Fitting a nanobody to a ProP effector

How can a binder cover exposed hydrophobic side chains while accommodating the charges around them? This site on the ProP effector from Niveibacterium poses that problem: its helices and loops set leucine, isoleucine and tyrosine among lysines, arginines and acidic residues. All structures here come from modelling, and their effects on binding are predictions rather than measurements.

Target sequence: MFRAWQPLAIGVDKQLIALHPEFPVKALKTALLIHTRSLPYYRNMAKATQRFALDGSIAGEVTDQQRKYASEQIGEIQRKRAEARRAAEEAEKARKAEELRQQKLQLLVSKFGGDKT

Starting nanobody (VHH): QLQLVESGGGLVQAGGSMRLSCAASGSITDSLMGWHRQAPGKQRELVAAIIDDLTLYDDSVKGRFTISRDNTKNTVYLQMNSLKVEDTAVYYCARDRDLFGDPDYWGQGTQVTVSS

The predicted pose of the binder on its target:
């Protein structure tokens, strides 16, 4: 019907609420909040010049400030993902080192009769 | 033309608490309000946002920070608990006119410094 990642026109939340009175307003706003803060949406915003209404018509513009903000958010999301990946790798490395240390200690304890207090 | 003024920042020891306030010069009832922060050498990052009774938090602050608003005072709050040194930043209040991810008004910021 329409491209899912196109920059949305101002007021699109109110249009969706009016068109879909059967849906909870909270659910519609939550979906838009998540959608407009996603990496694919920011990637389109960073390159876009126009905003679109629900019917696909052009309804406003994307400013240089808005493109710049989108580019900054892309960078921030990507940096956080890299930090999380690096932290997970370091945590796994530390976990494996601790497992090995514990295995060595258990082996030493079993070798010397184990029941010392 | 909306004006946003942050207050409540300062110096706090790690593990401490602090409450930031953002006073708006006009109604914020229908607006998405947010707190962003910028640490030295980094870009601004969204910390928390609120619209109506919906809240969104960055994973790094979930369970420690609480965003709230008082529409009768046109004020947004950020309660920060269990503060860490990495929370040190300038904190900015911002308004998104709709549910977009691009604020149209920013405050001047308030410095939060967390010492070890």
């Amino acid at each position: 019907m329409f491209r899912a990642w196109q920059p949305l026109a101002i007021g699109v939340d109110k249009q969706l609420i009016a068109l879909h009175p059967e849906f909870p307003v909270k659910a519609l706003k939550t979906a838009l909040l998540i959608h407009t803060r996603s990496l694919p949406y920011y990637r389109n915003m960073a390159k876009a010049t126009q905003r679109f209404a629900l019917d696909g018509s052009i309804a406003g513009e994307v400013t240089d400030q808005q493109r710049k903000y989108a580019s900054e958010q892309i960078g921030e999301i990507q940096r956080k993902r890299a930090e999380a990946r690096r932290a997970a790798e370091e945590a796994e490395k530390a976990r494996k080192a601790e497992e090995l240390r514990q295995q060595k200690l258990q082996l030493l304890v079993s070798k010397f009769g184990g029941d010392k207090t | 033309q909306l004006q946003l003024v942050e207050s409540g920042g300062g110096l706090v020891q790690a593990g401490g608490s602090m409450r930031l306030s953002c006073a708006a010069s006009g109604s914020i009832t229908d607006s998405l309000m947010g707190w962003h922060r910028q640490a030295p050498g980094k870009q601004r990052e969204l910390v928390a946002a609120i619209i109506d009774d919906l809240t969104l938090y960055d994973d790094s602050v979930k369970g420690r920070f609480t965003i709230s608003r008082d529409n009768t005072k046109n004020t947004v709050y950020l309660q920060m608990n269990s503060l860490k040194v990495e929370d040190t930043a300038v904190y900015y209040c911002a308004r998104d006119r709709d549910l977009f991810g691009d604020p149209d008004y920013w405050g001047q910021g308030t410095q939060v410094t967390v010492s070890s």

Numbering runs sequentially along each chain, without an antibody scheme. Residues belong to the binder unless marked as the target's. Each trial mutates the current lead, the best design so far, beginning with the starting nanobody.

Problem: I51 in CDR2 grazes target K29, and F100 in CDR3 rests against target loop residues L8, A9 and I10. What does I51→V + F100→N do?

Solution: The pair is predicted to be neutral and is not kept. V51 has no stable contact, while the N100 backbone hydrogen-bonds to target Y41. New polar contact may offset the lost aromatic packing.

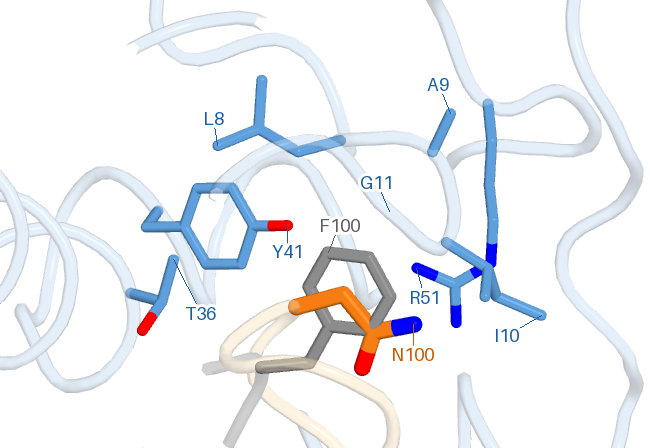
F100→N near target L8, A9, I10 and Y41, with the old side chain gray, the new one orange and target residues blue. Dashes in these pictures mark polar contacts in a single prediction; some don't hold up in repeat predictions, and the text doesn't count them.

Problem: L56 in CDR2 touches target L33, and P103 in CDR3 lies against target Y69. How does L56→H + P103→L fare?

Solution: Predicted affinity decreases sharply, and the current lead stands. No reliable binding arrangement emerges, so contacts cannot explain the loss. Histidine may suit a leucine neighbour poorly, or the loop may need proline's rigidity.

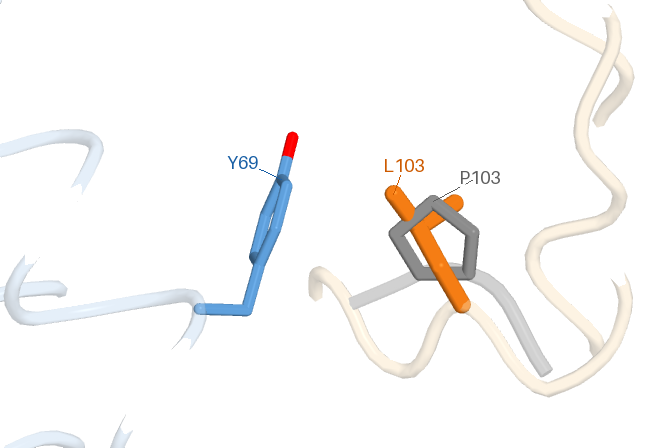
P103→L beside target Y69.

Problem: D58 in CDR2 forms a salt bridge with target K80, while G101 in CDR3 brushes target T36, R37, Y42 and Y69. What follows from D58→G + G101→Y?

Solution: Predicted affinity is about unchanged, so neither mutation is retained. G58 gives up the bridge. Y101 settles against target R37, which loses its salt bridge to binder D96. The added packing may compensate for these losses.

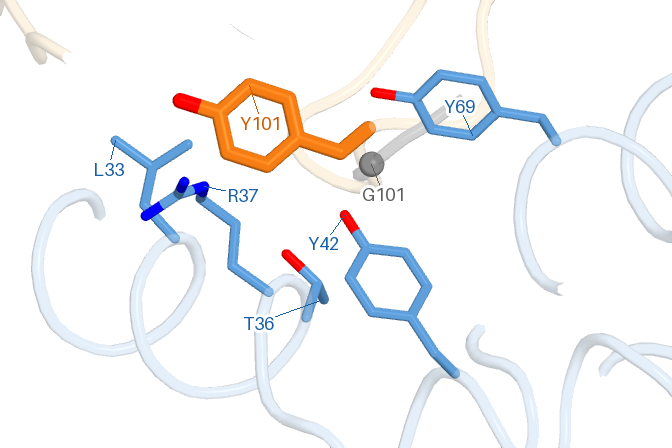
G101→Y among target T36, R37, Y42 and Y69.

Problem: In CDR3, D96 pairs with the charge of target R37, and R97 leans on target I10. What is the effect of D96→Y + R97→F?

Solution: The change is predicted to be deleterious and is dropped. The modelled complex is too uncertain to show new contacts. Two aromatic rings may fit poorly where charged side chains sat.

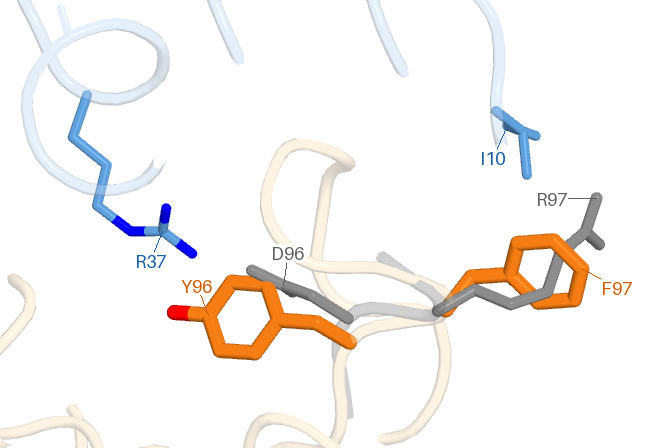
D96→Y + R97→F with target I10 and R37.

Problem: D58 bridges to target K80, while D102 in CDR3 bridges to target R51 and hydrogen-bonds to target Q66. What happens with D58→R + D102→I?

Solution: Predicted affinity decreases, leaving the current lead in place. No dependable structure results, but removing acids and adding arginine plausibly works against the target's nearby positive charges.

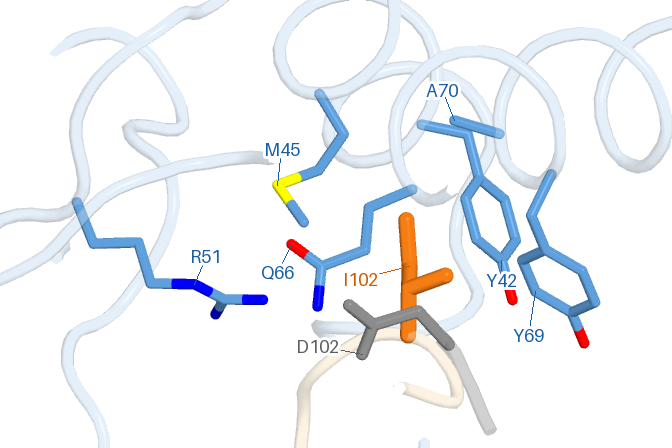
D102→I near target M45, R51, Q66 and Y69.

Problem: L56 meets target L33, and F100 covers target L8, A9 and I10. How does the design respond to L56→R + F100→S?

Solution: This pair is predicted to be deleterious and is set aside. The binder's placement is uncertain. Since the design with polar N100 held up, arginine beside a target leucine is a reasonable suspect, though serine is not cleared.

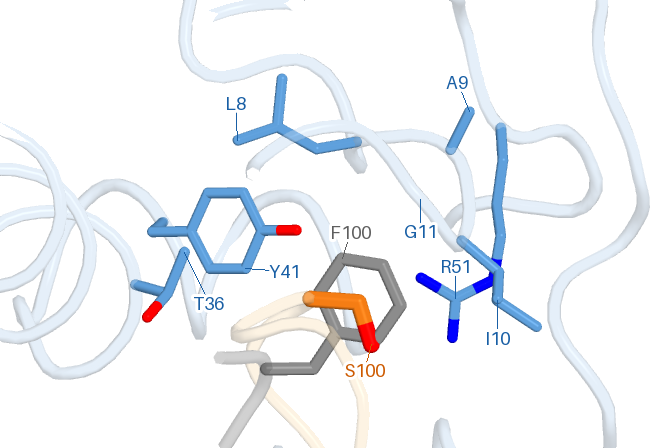
F100→S near target L8, A9, I10 and Y41.

Problem: In CDR3, D98 hydrogen-bonds to the backbone of target G11, close to the like charge of target D13. L99 contacts target K29, L32 and L33, and its backbone bonds to target T36 and R37. What comes of D98→L + L99→I?

Solution: The result is predicted to be neutral, and the current lead stays. Both new residues touch target D13, and I99 retains target L32 and T36. Relief of charge repulsion may balance the lost contacts, which include D96's bridge to target R37.

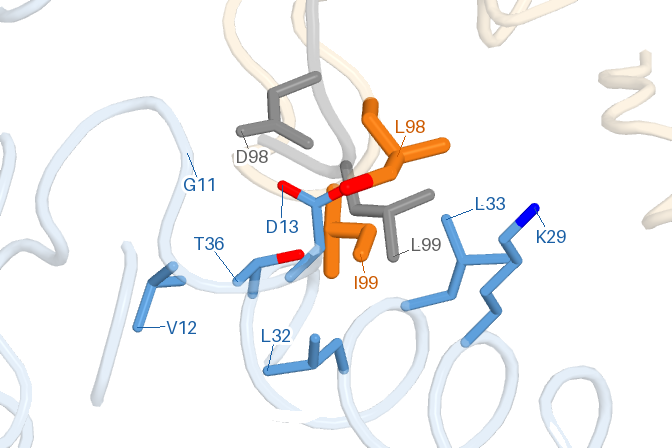
D98→L + L99→I with target G11, D13, L32 and T36.

Problem: L54 in CDR2 lies along target K26 and K29, and G101 skims target T36, R37, Y42 and Y69. Where does L54→E + G101→V take the design?

Solution: Predicted affinity decreases, and the pair is discarded. There is no trustworthy geometry to interpret. Glutamate may sacrifice packing on the lysines' hydrocarbon stems, or valine, which branches closer to the backbone than the tolerated tyrosine, may strain the loop.

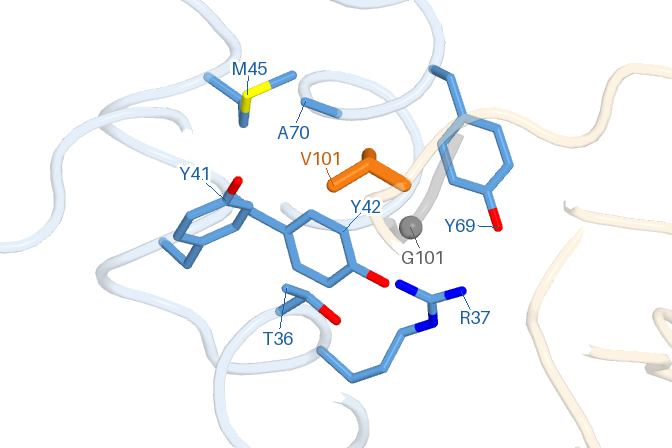
G101→V among target T36, R37, Y42 and Y69.

Problem: D102 engages target R51 and Q66, whereas D104, also in CDR3, has no steady partner. What does D102→G + D104→E bring?

Solution: Predicted affinity increases, and this becomes the current lead. G102 only grazes target Q66 and Y69, but backbone hydrogen bonds now join E104 to target Q65 and F100 to target Y41. The loop may settle into a shape worth more than the lost salt bridge.

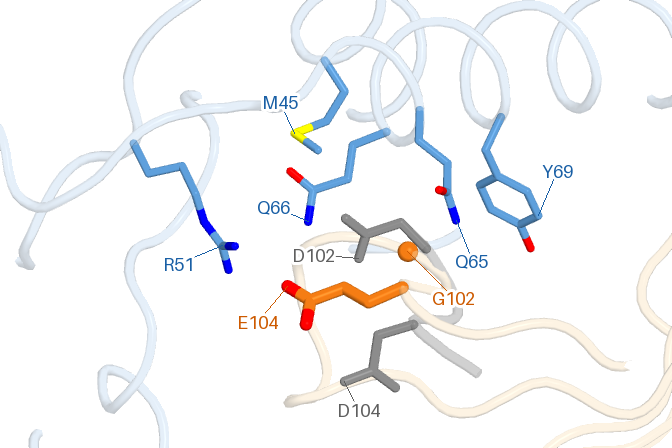
D102→G + D104→E near target R51, Q65, Q66 and Y69.

Problem: P103 rests on target Y69, and both P103 and E104 make backbone hydrogen bonds to target Q65. What about P103→F + E104→H?

Solution: The pair is predicted to be neutral and is not adopted. F103 still meets target Y69, while H104 hydrogen-bonds to target Q66. This looks like an even exchange of polar partners.

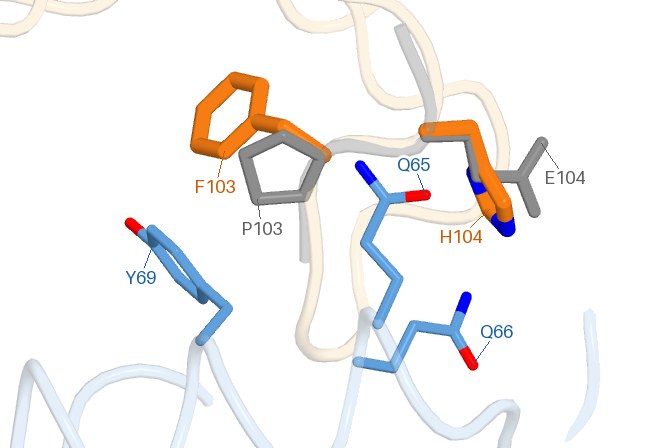
P103→F + E104→H with target Q65, Q66 and Y69.

Problem: L99 now touches target D13 and L32, with backbone bonds to target T36 and R37, and E104 bonds to target Q65. How does L99→V + E104→D compare?

Solution: Predicted affinity holds level, so the current lead remains. V99 keeps only the bond to target R37, and D104 scarcely reaches target Q65. New links, including framework K42's salt bridge to target E83, may compensate.

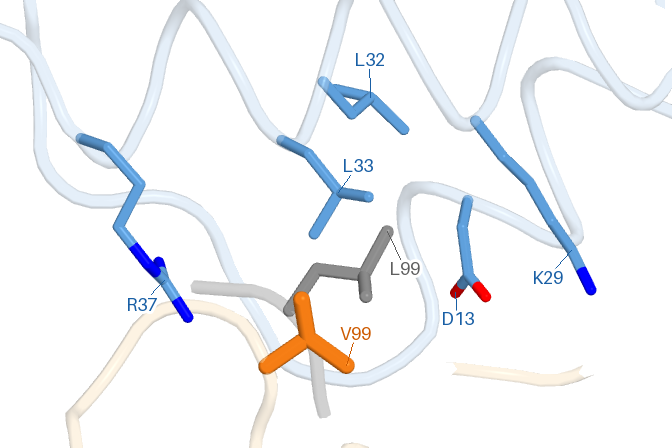
L99→V near target D13, L32, L33 and R37.

Problem: R97 contacts target I10, and G102 lightly touches target Q66 and Y69. What results from R97→E + G102→E?

Solution: The change is predicted to be strongly deleterious and is rejected. No convincing complex is modelled. Extra carboxylates in an already acidic loop may repel one another or be costly to bury.

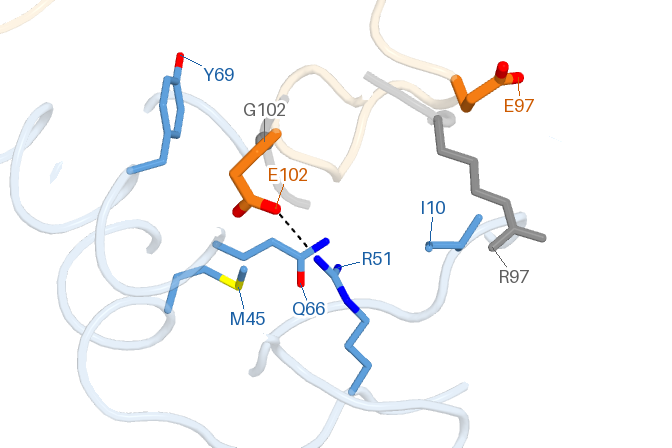
R97→E + G102→E with target I10, R51, Q66 and Y69.

Problem: D98 now contacts target I10 and bridges to target R51, while Y105 in CDR3 just reaches target Q65. Does D98→S + Y105→F shift the balance?

Solution: It is predicted to be neutral and is not carried forward. S98 stays against target I10, and F105 has no lasting contact. The bridge from position 98 appears dispensable.

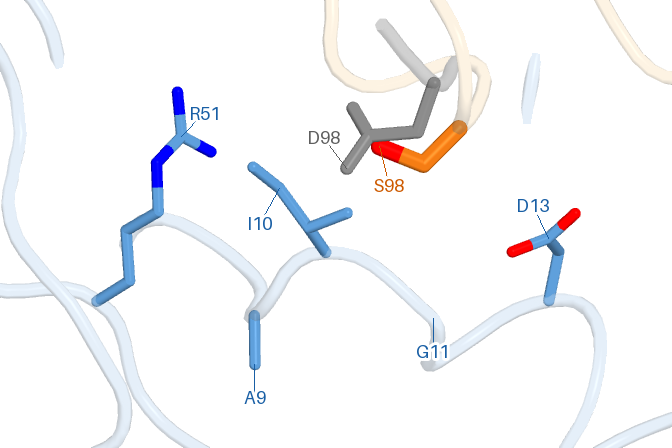
D98→S near target I10, D13 and R51.

Problem: L56 now only brushes target R37, and the E104 backbone bonds to target Q65. What does L56→F + E104→D yield?

Solution: Predicted affinity decreases, and the current lead is unchanged. F56 finds no steady partner, D104 loses the bond, and R97 leaves target I10. Because E104→D also appeared in a neutral pair, suspicion leans toward the bulkier F56, without proof.

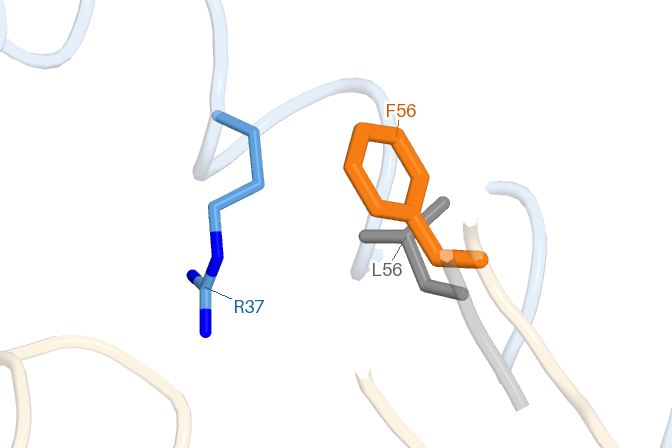
L56→F beside target R37.

Problem: S31 in CDR1 has no stable contact. F100 touches target L8, A9, V12, D13, L32 and T36, and its backbone bonds to target Y41. How does S31→Y + F100→T turn out?

Solution: The pair is predicted to be beneficial and joins the current lead. T100 keeps target L8 and Y41 and hydrogen-bonds to target R51, which loses its bridge to D98. A small hydroxyl-bearing residue may suit this partly polar spot. Y31 makes no steady contact, though an indirect contribution remains possible.

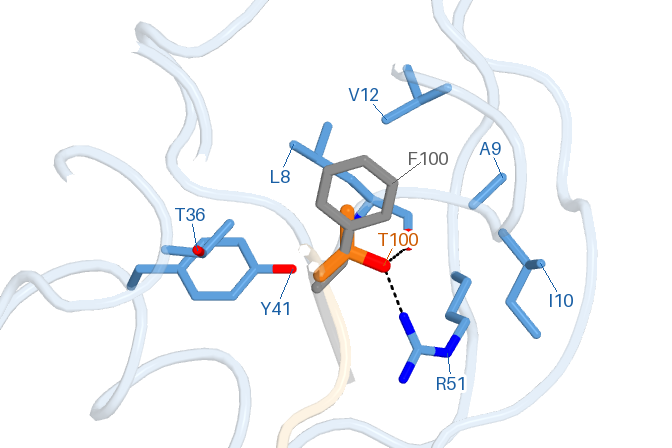
F100→T near target L8, Y41 and R51.

Problem: L99 sits against target K29, L32 and L33 with a backbone bond to target T36, and G101 grazes target M45 and R51. What follows L99→Q + G101→I?

Solution: Predicted affinity decreases, so both are left behind. Q99 hydrogen-bonds to the backbone of target K29, and I101 contacts target I10 and R51, while T100 loses its side-chain bond to target R51. The new contacts may not repay burying an amide beside leucines or restricting the glycine position.

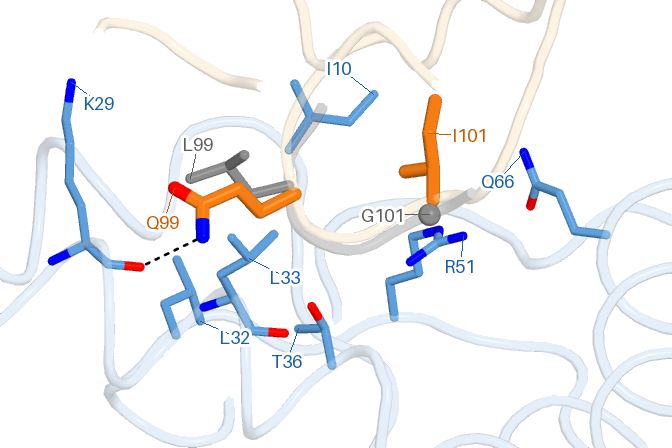
L99→Q + G101→I with target I10, K29, L32, L33 and R51.

Problem: R97 lies against target I10, and G102 makes glancing contact with target Y69. What does R97→P + G102→P do?

Solution: Predicted affinity increases, and both prolines enter the current lead. P97 retains target I10. P102 nestles against target M45, Q66 and Y69, with a backbone bond to that glutamine, and D98 and L99 gain contact with target D13. Added packing and a stiffer loop are both plausible causes.

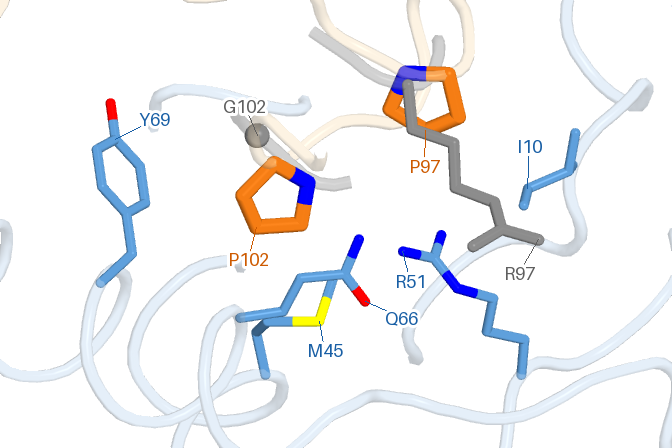
R97→P + G102→P with target I10, M45, Q66 and Y69.

Problem: D96 bridges to target R37, and P102 contacts target M45, Q66 and Y69. How does D96→K + P102→G fare?

Solution: It is predicted to be strongly deleterious and is not kept. K96 has no stable partner, G102 merely brushes the target, and T100 and G101 lose hydrogen bonds to target R51. Charge repulsion and lost proline packing may compound each other.

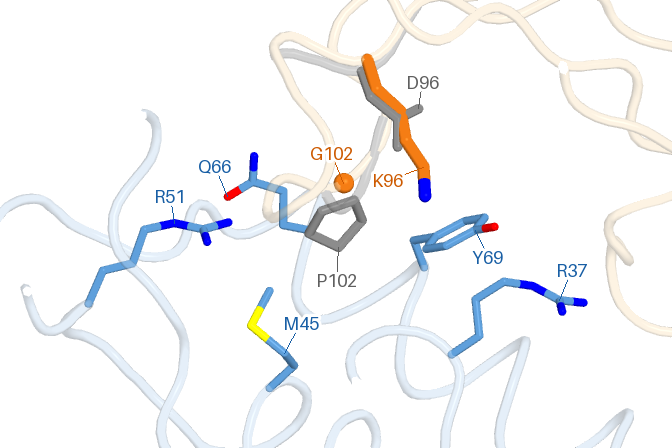
D96→K + P102→G near target R37, M45, R51, Q66 and Y69.

Problem: D58 bridges to target K80. L99 touches target D13, K29, L32 and L33, with backbone bonds to target D13 and T36. What is the effect of D58→Y + L99→H?

Solution: Predicted affinity decreases, and the current lead stands. Y58 touches target K80 without pairing charges, and H99 no longer covers target K29 or L33. Binder L32 also loses target L33, so poorer hydrophobic coverage may add to the missing bridge.

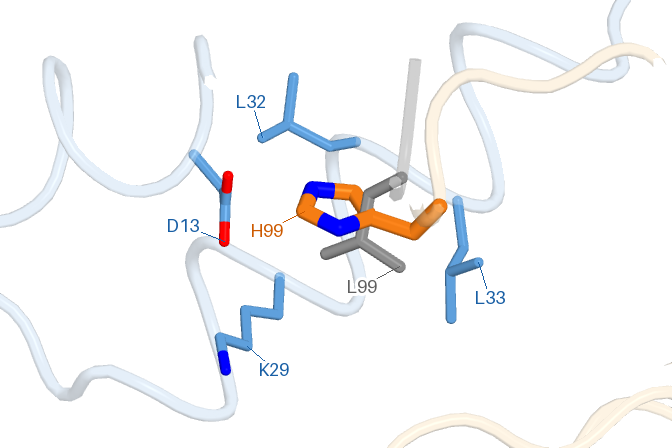
L99→H among target D13, K29, L32 and L33.

The best design overall carries S31→Y + R97→P + F100→T + D102→P + D104→E. Its predicted affinity is far above that of the starting nanobody, and its interface is modelled with moderate confidence.

Final sequence: QLQLVESGGGLVQAGGSMRLSCAASGSITDYLMGWHRQAPGKQRELVAAIIDDLTLYDDSVKGRFTISRDNTKNTVYLQMNSLKVEDTAVYYCARDPDLTGPPEYWGQGTQVTVSS

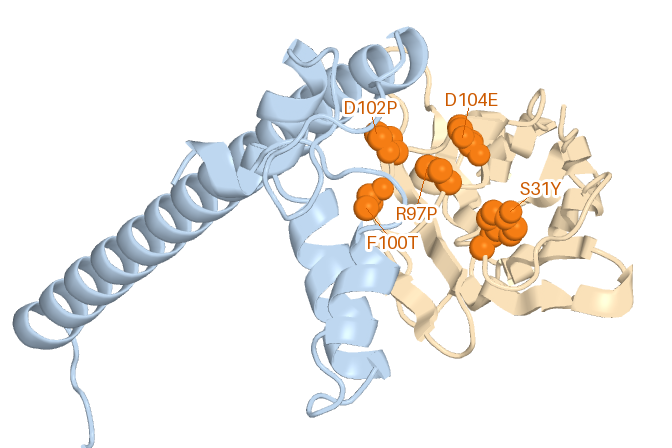
The final complex, with the target pale blue, the binder pale orange and side chains that differ from the start as orange spheres.

Because mutations came in pairs, preferences at single positions are inferences. The predictions favor an interface built around CDR3: proline at 97 against target I10, an aliphatic residue at 99 by target L32 and L33, threonine at 100 near target Y41 and R51, glycine at 101, and proline at 102 against target M45, Q66 and Y69. P103 and framework H36 and W106 also meet target Y69, while the E104 backbone reaches target Q65. Around this core, the favored design keeps leucines 32, 54 and 56 on target L33, and acids at 52, 58 and 96 facing target K29, K80 and R37, respectively.

Individual salt bridges can be traded away, but the predictions discourage positive charge at 58 or 96, added acids at 97 and 102 together, polar residues at 99, valine or isoleucine at 101, and polar or aromatic replacements for L56. They favor compact, well-seated CDR3 side chains, with hydrophobic patches covered and complementary charges around them.